The surface covered by the binder centered on an exposed β-strand of the target, together with neighboring loops and part of a helix. The target was a DUF6898 domain-containing protein from Hyphomicrobiales, and the binder was an 81-residue minibinder. All structures and binding effects described here were computed rather than measured.

Target sequence: MSRNPRAGEIYLEFHPIGHQVKVTAIDAATGIEVSTFGPASAAQEDLKRVAVRKLQRRIEQIAASSSAAKDPTLY

Starting binder sequence: DRAERTFRRLLRRVVRFARNYARRPRRPPNPYRLQFSSGASFRRVLRAVARRLKRAGLPPPFEFTSDDGVPRISFAAYAAQ

Backbone model:
Amino acid sequence: MSRNPRAGEIYLEFHPIGHQVKVTAIDAATGIEVSTFGPASAAQEDLKRVAVRKLQRRIEQIAASSSAAKDPTLY
Amino acid sequence: DRAERTFRRLLRRVVRFARNYARRPRRPPNPYRLQFSSGASFRRVLRAVARRLKRAGLPPPFEFTSDDGVPRISFAAYAAQ
Repeated sequence: MSRNPRAGEIYLEFHPIGHQVKVTAIDAATGIEVSTFGPASAAQEDLKRVAVRKLQRRIEQIAASSSAAKDPTLY
Repeated sequence: DRAERTFRRLLRRVVRFARNYARRPRRPPNPYRLQFSSGASFRRVLRAVARRLKRAGLPPPFEFTSDDGVPRISFAAYAAQ
């Protein structure tokens, strides 16, 4: 019996494309993923930080859309 | 279940990259690599990738750990160094 991936576990894929790198952050539990591009000269930790932050925002956005009751206020 | 589909999707992408690289090796400015938030996930992926590459007759991946202690898998680009 395989175990669930740990909550909050993230896969990062650094895919070189010419002189840029595509950084894809993937939530292991849900499969939600985002990508960002940066120059190959950029610090890898900065690219990682941007991608991880974008992933967290996306997860929260999807969770809010899926399970929240419609907000009667706003806009 | 979704976690398993996600894991297998990642494996397919990794193997696809390795196969394409083996056919047309290039030295990119920044190598293809994977990074994980946990060592358990790293070892699970490393074993699965290594098994699939071996069955396909492709070079095995090699691993390294960066200054921050986060395990990483790299292919080909670091094998040339």

In the starting design, binder R33, Q35 and S37 formed backbone hydrogen bonds with target F14, L12 and I10, pairing the two chains edge to edge. The binder's first helix lay alongside, with R9 and R13 forming salt bridges to target glutamates. This design was the initial reference. Each variant carried mutations in the binder and replaced the reference only if it ranked better.

The variant A3V/S41Y ranked far worse. In the reference, S41 in the second helix hydrogen-bonded to target E9, and A3 in the first grazed target A28 and A29. Larger side chains may have crowded these sites, but the variant could not be placed reliably on the target.

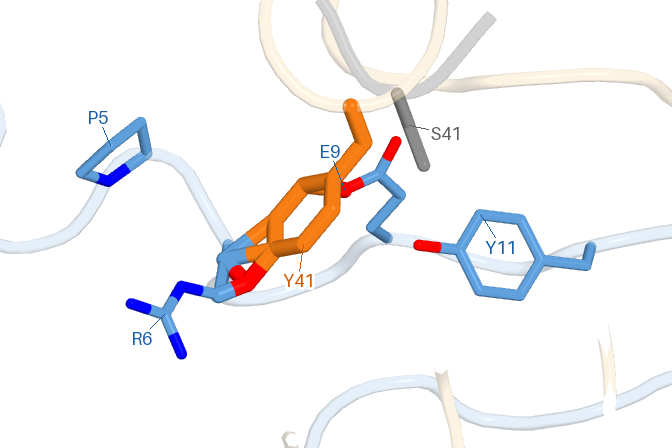
Binder S41Y, with the old side chain in gray, the new one in orange, and target P5, R6, E9 and Y11 in blue. Throughout, dashed lines are the polar contacts of just the one model drawn; the discussion ignores those that don't recur across predictions.

A3M/Q35M/F36A/S38K was expected to be a much weaker binder, and its binding geometry was uncertain. Alanine removed the ring that F36 had laid against target Y11, while lysine replaced a serine hydrogen-bonded to target E9. Either loss could have mattered, as could the two methionines.

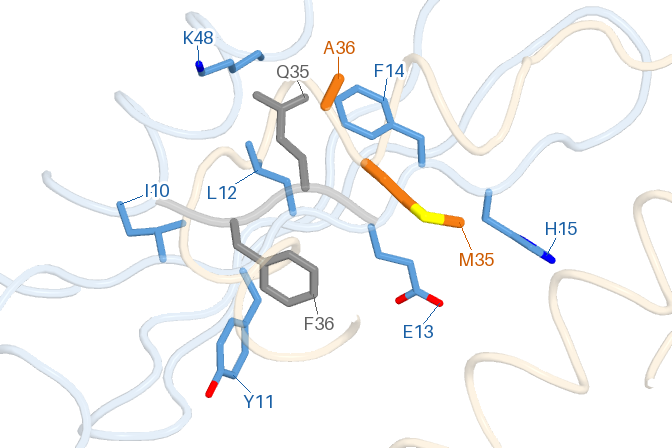
Binder Q35M and F36A, overlaid on the reference pose, beside target I10 through H15 and K48.

F7D/F17D was predicted to diminish binding sharply. Binder F17 had rested against target H15, and F7 had brushed target Y11. No dependable complex emerged, but aspartate is a poor helix former and costly to bury, so the mutations may have destabilized the first helix.

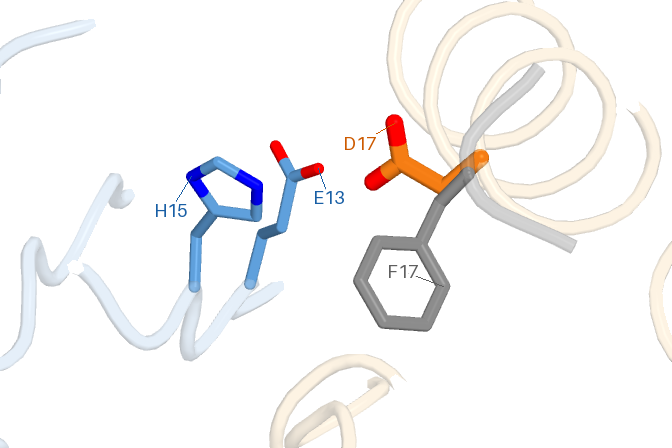
Binder F17D, overlaid on the reference pose, near target E13 and H15.

The combination P29Q/Y32I/L34S/S38Y ranked far worse and gave no convincing arrangement of the chains. Binder Y32 had hydrogen-bonded to target E13 and packed against it and target H15. Isoleucine could not supply that bond, and the mutations at L34 and S38 altered further partners of target E13 and E9. Binder P29 had made no lasting contact.

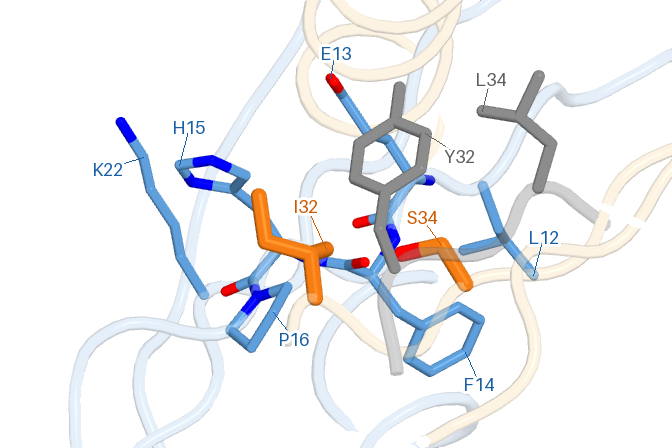
Binder Y32I and L34S, overlaid on the reference pose, with target L12 through P16 and K22.

Q35E/S41A was predicted to boost binding. Binder E35 kept the backbone pairing with target L12 and the packing against target L12 and F14, and added a salt bridge to target K48. That attraction plausibly outweighed repulsion from nearby target E45. Binder A41 gave up the hydrogen bond to target E9, while A3 gained backbone hydrogen bonds to target R6 and A29, and binder E4 paired with target R6. Neither mutation could be credited alone, and both entered the new reference.

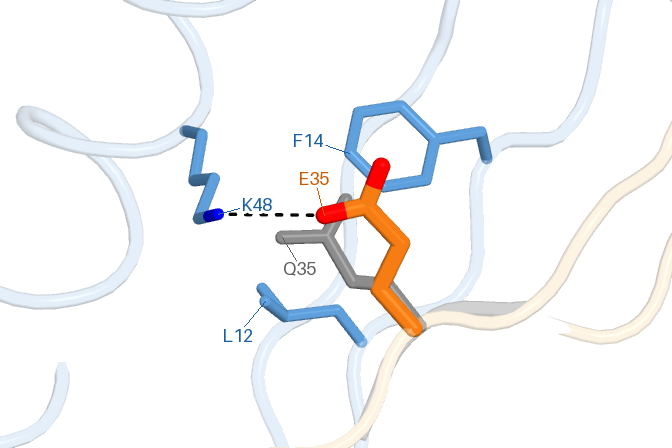
Binder Q35E with target L12, F14 and K48.

Against this reference, F17S/R44E ranked worse. Binder R44 had formed a salt bridge with target E9 while lying close to the positive target R6, and glutamate paired with that arginine instead. Serine at position 17 scarcely reached target H15, and binder A3 lost both backbone bonds to the target. The new charge pair apparently did not repay these losses.

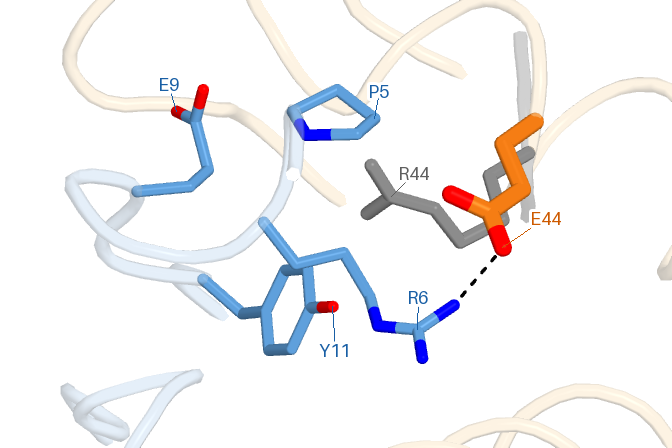
Binder R44E with target P5, R6, E9 and Y11.

L10R/S37M was predicted to be severely damaging, and its contacts could not be assigned. Binder L10 had packed against target Y11, a setting probably ill suited to a long, charged side chain. Methionine also removed the hydroxyl through which S37 had bonded to the backbone of target I10.

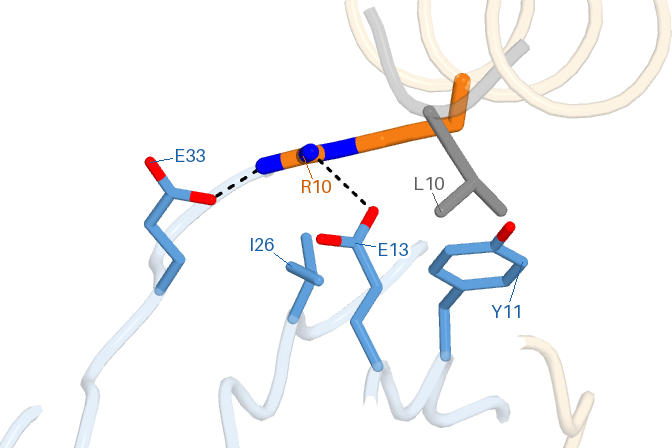
Binder L10R with target Y11, E13, I26 and E33.

A much weaker binder was expected from L10I/N30R/L34A/E35R. Charge reversal at position 35 would turn attraction to target K48 into repulsion, and alanine at position 34 would offer target E13 less packing surface. With four mutations and no trustworthy complex, these remained inferences.

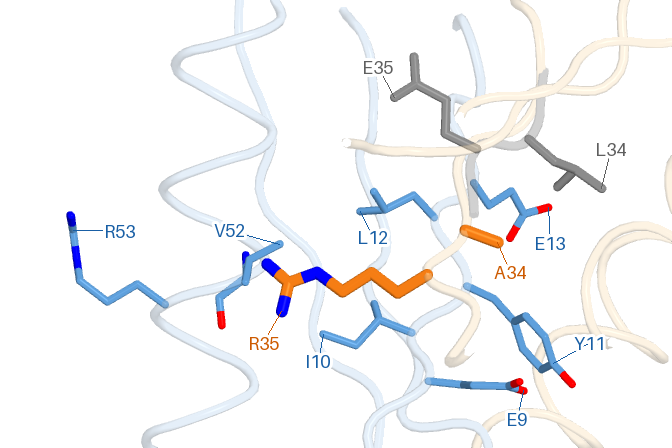
Binder E35R and L34A, overlaid on the reference pose, with target E9 through E13, V52 and R53.

V15L/R33E/A41S/F75L ranked far worse, with no well-defined binding mode. Binder R33 had lain against target F14 and hydrogen-bonded to target Q44, roles that a shorter, acidic residue might fill poorly. A41S merely restored the starting serine. Binder V15 and F75 had no persistent target contacts, though their replacement could have affected the fold.

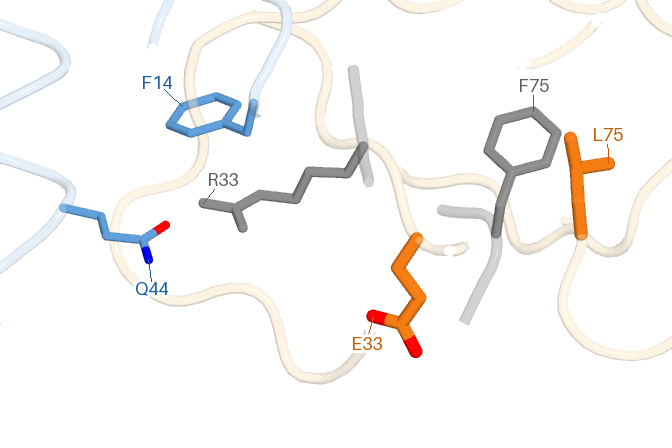
Binder R33E and F75L, overlaid on the reference pose, with target F14 and Q44.

A3M/F36L was predicted to diminish binding greatly. Binder A3 had sat closely against target R6 and A29, perhaps leaving little room for methionine, and leucine removed the aromatic face that F36 had presented to target Y11. The modelled complex was too uncertain to distinguish these explanations.

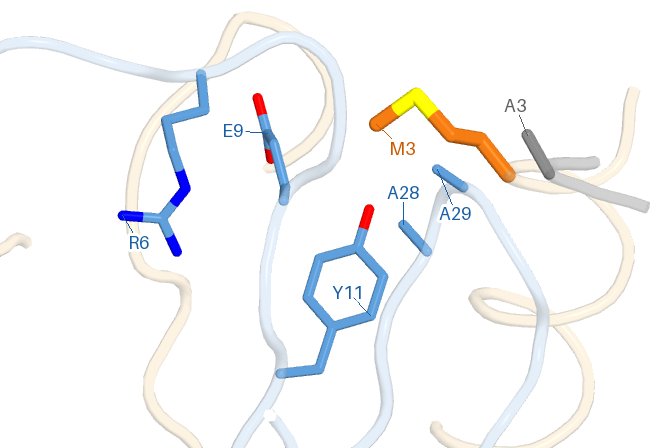
Binder A3M with target R6, E9, Y11, A28 and A29.

The pair A3L/S38E was predicted to be highly damaging. It again added bulk at position 3, and it replaced a hydrogen-bond partner of target E9 with a like charge. Crowding and repulsion were both plausible, although no reliable placement was available to show either.

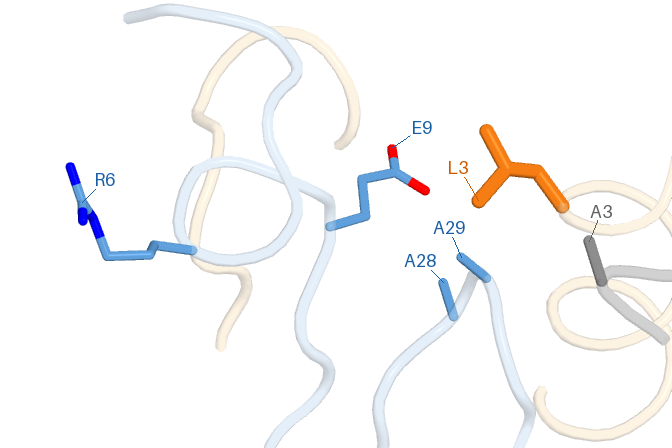
Binder A3L with target R6, E9, A28 and A29.

With A3M/F17A/L34A/S37E, the design was expected to be a far weaker binder, and its position on the target was unresolved. Besides enlarging A3, the mutations trimmed side chains that had packed against target H15 and E13 and removed the hydroxyl bonded to target I10. Several losses may have accumulated.

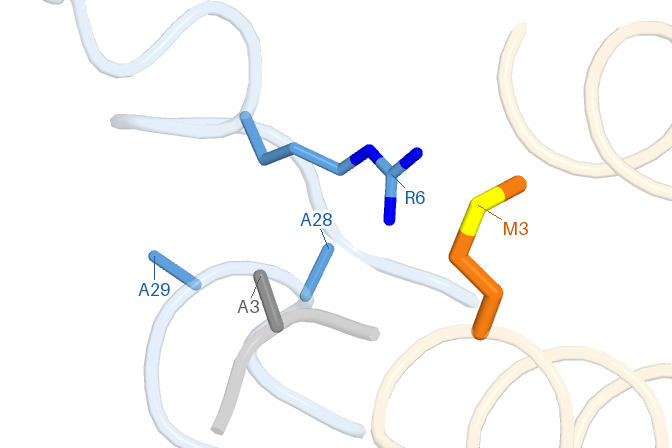
Binder A3M, overlaid on the reference pose, with target R6, A28 and A29.

R8N/F17Q/R33Y/P60D was predicted to be advantageous. Binder Y33 preserved the arginine's backbone pairing and packing with target F14 and its hydrogen bond to target Q44. An aromatic ring may have suited the target's phenylalanine better, but the contacts did not explain the gain. Binder Q17 only grazed target H15, positions 8 and 60 made no regular contact, and binder D68 approached the like-charged target E45. All four mutations were carried into the reference.

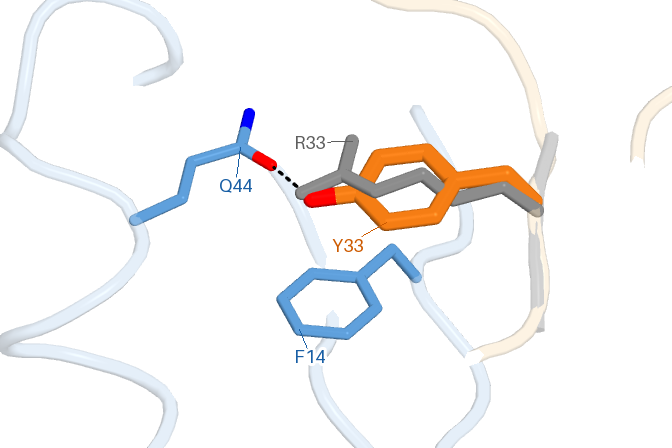
Binder R33Y with target F14 and Q44.

E4F/Q17D ranked far worse than the updated reference. Phenylalanine abolished the salt bridge to target R6, and aspartate brought a negative charge near target E13. Binder A3 also lost its hold on target A29. New packing elsewhere, including binder F7 against target Y11, apparently did not compensate.

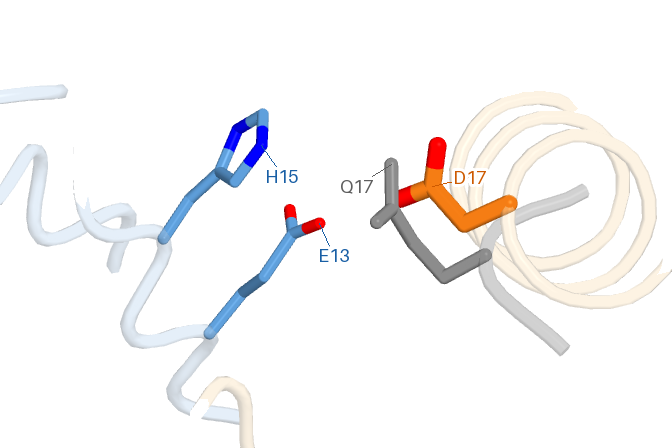
Binder Q17D with target E13 and H15.

Y33M/S37V was predicted to diminish binding markedly. Both positions kept their backbone pairing and packing, but the hydrogen bonds from their hydroxyls to target Q44 and the backbone of target I10 disappeared. Binder A3 lost its bond to target A29, and R44 its salt bridge to target E9, although binder D68 and R72 gained contacts with target K48 and Q44. The result suggested that strand pairing needed support from polar side chains.

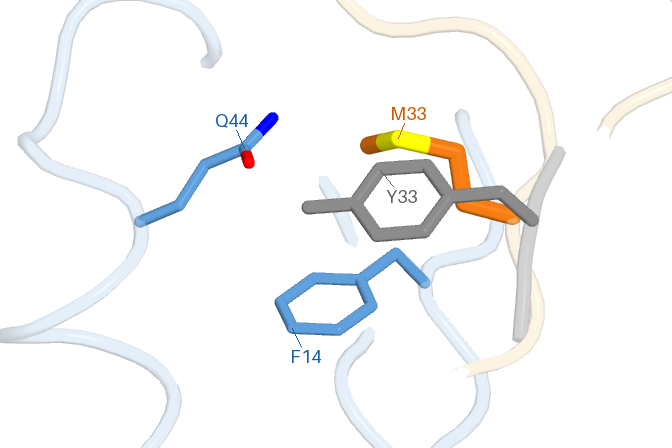
Binder Y33M with target F14 and Q44.

F7L/S74T was predicted to be tolerated, ranking about level with the reference, which was retained. Leucine brushed target R6 and Y11 as phenylalanine had, and position 74 made no sustained contact with either side chain. Small shifts in packing elsewhere had no evident net effect.

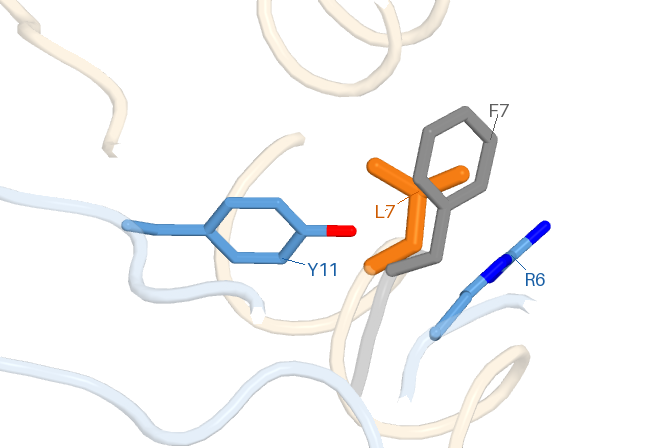
Binder F7L with target R6 and Y11.

The best design overall therefore carried R8N/F17Q/R33Y/Q35E/S41A/P60D. It ranked far better than the starting design, and its interface was predicted with confidence.

Final binder sequence: DRAERTFNRLLRRVVRQARNYARRPRRPPNPYYLEFSSGAAFRRVLRAVARRLKRAGLPDPFEFTSDDGVPRISFAAYAAQ

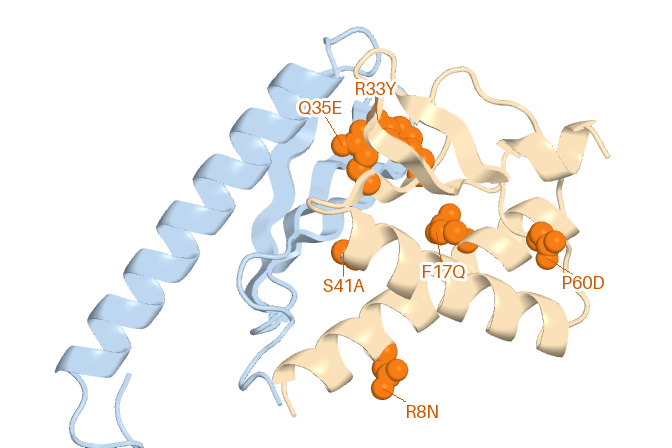
The final complex, with the target in pale blue, the binder in pale orange, and side chains that differ from the start as orange spheres.

For this target, the predictions favored a binder that paired its backbone with the exposed strand through positions 33, 35 and 37 and added a polar contact at each. In the best design, Y33 covered target F14 and reached target Q44, E35 met target K48, and S37 bonded to the backbone of target I10. Hydrophobic L10 and F36 packed against target Y11, while binder Y32 and L34 lay against target E13. Around these, binder R9, R13, S38 and R44 engaged the target's glutamates, a small A3 fitted against target A29, and an acidic E4 faced target R6.

The predictions disfavored variants that added bulk at binder position 3, introduced acids at 17 or 38, placed arginine at 10 or 35, shortened the side chains at 34 or 36, or removed the hydroxyls at 33 and 37. Aromatic rings at 7 and 17 appeared dispensable. Because every mutation was made alongside others, these preferences were inferred from combinations and were not established for any single residue.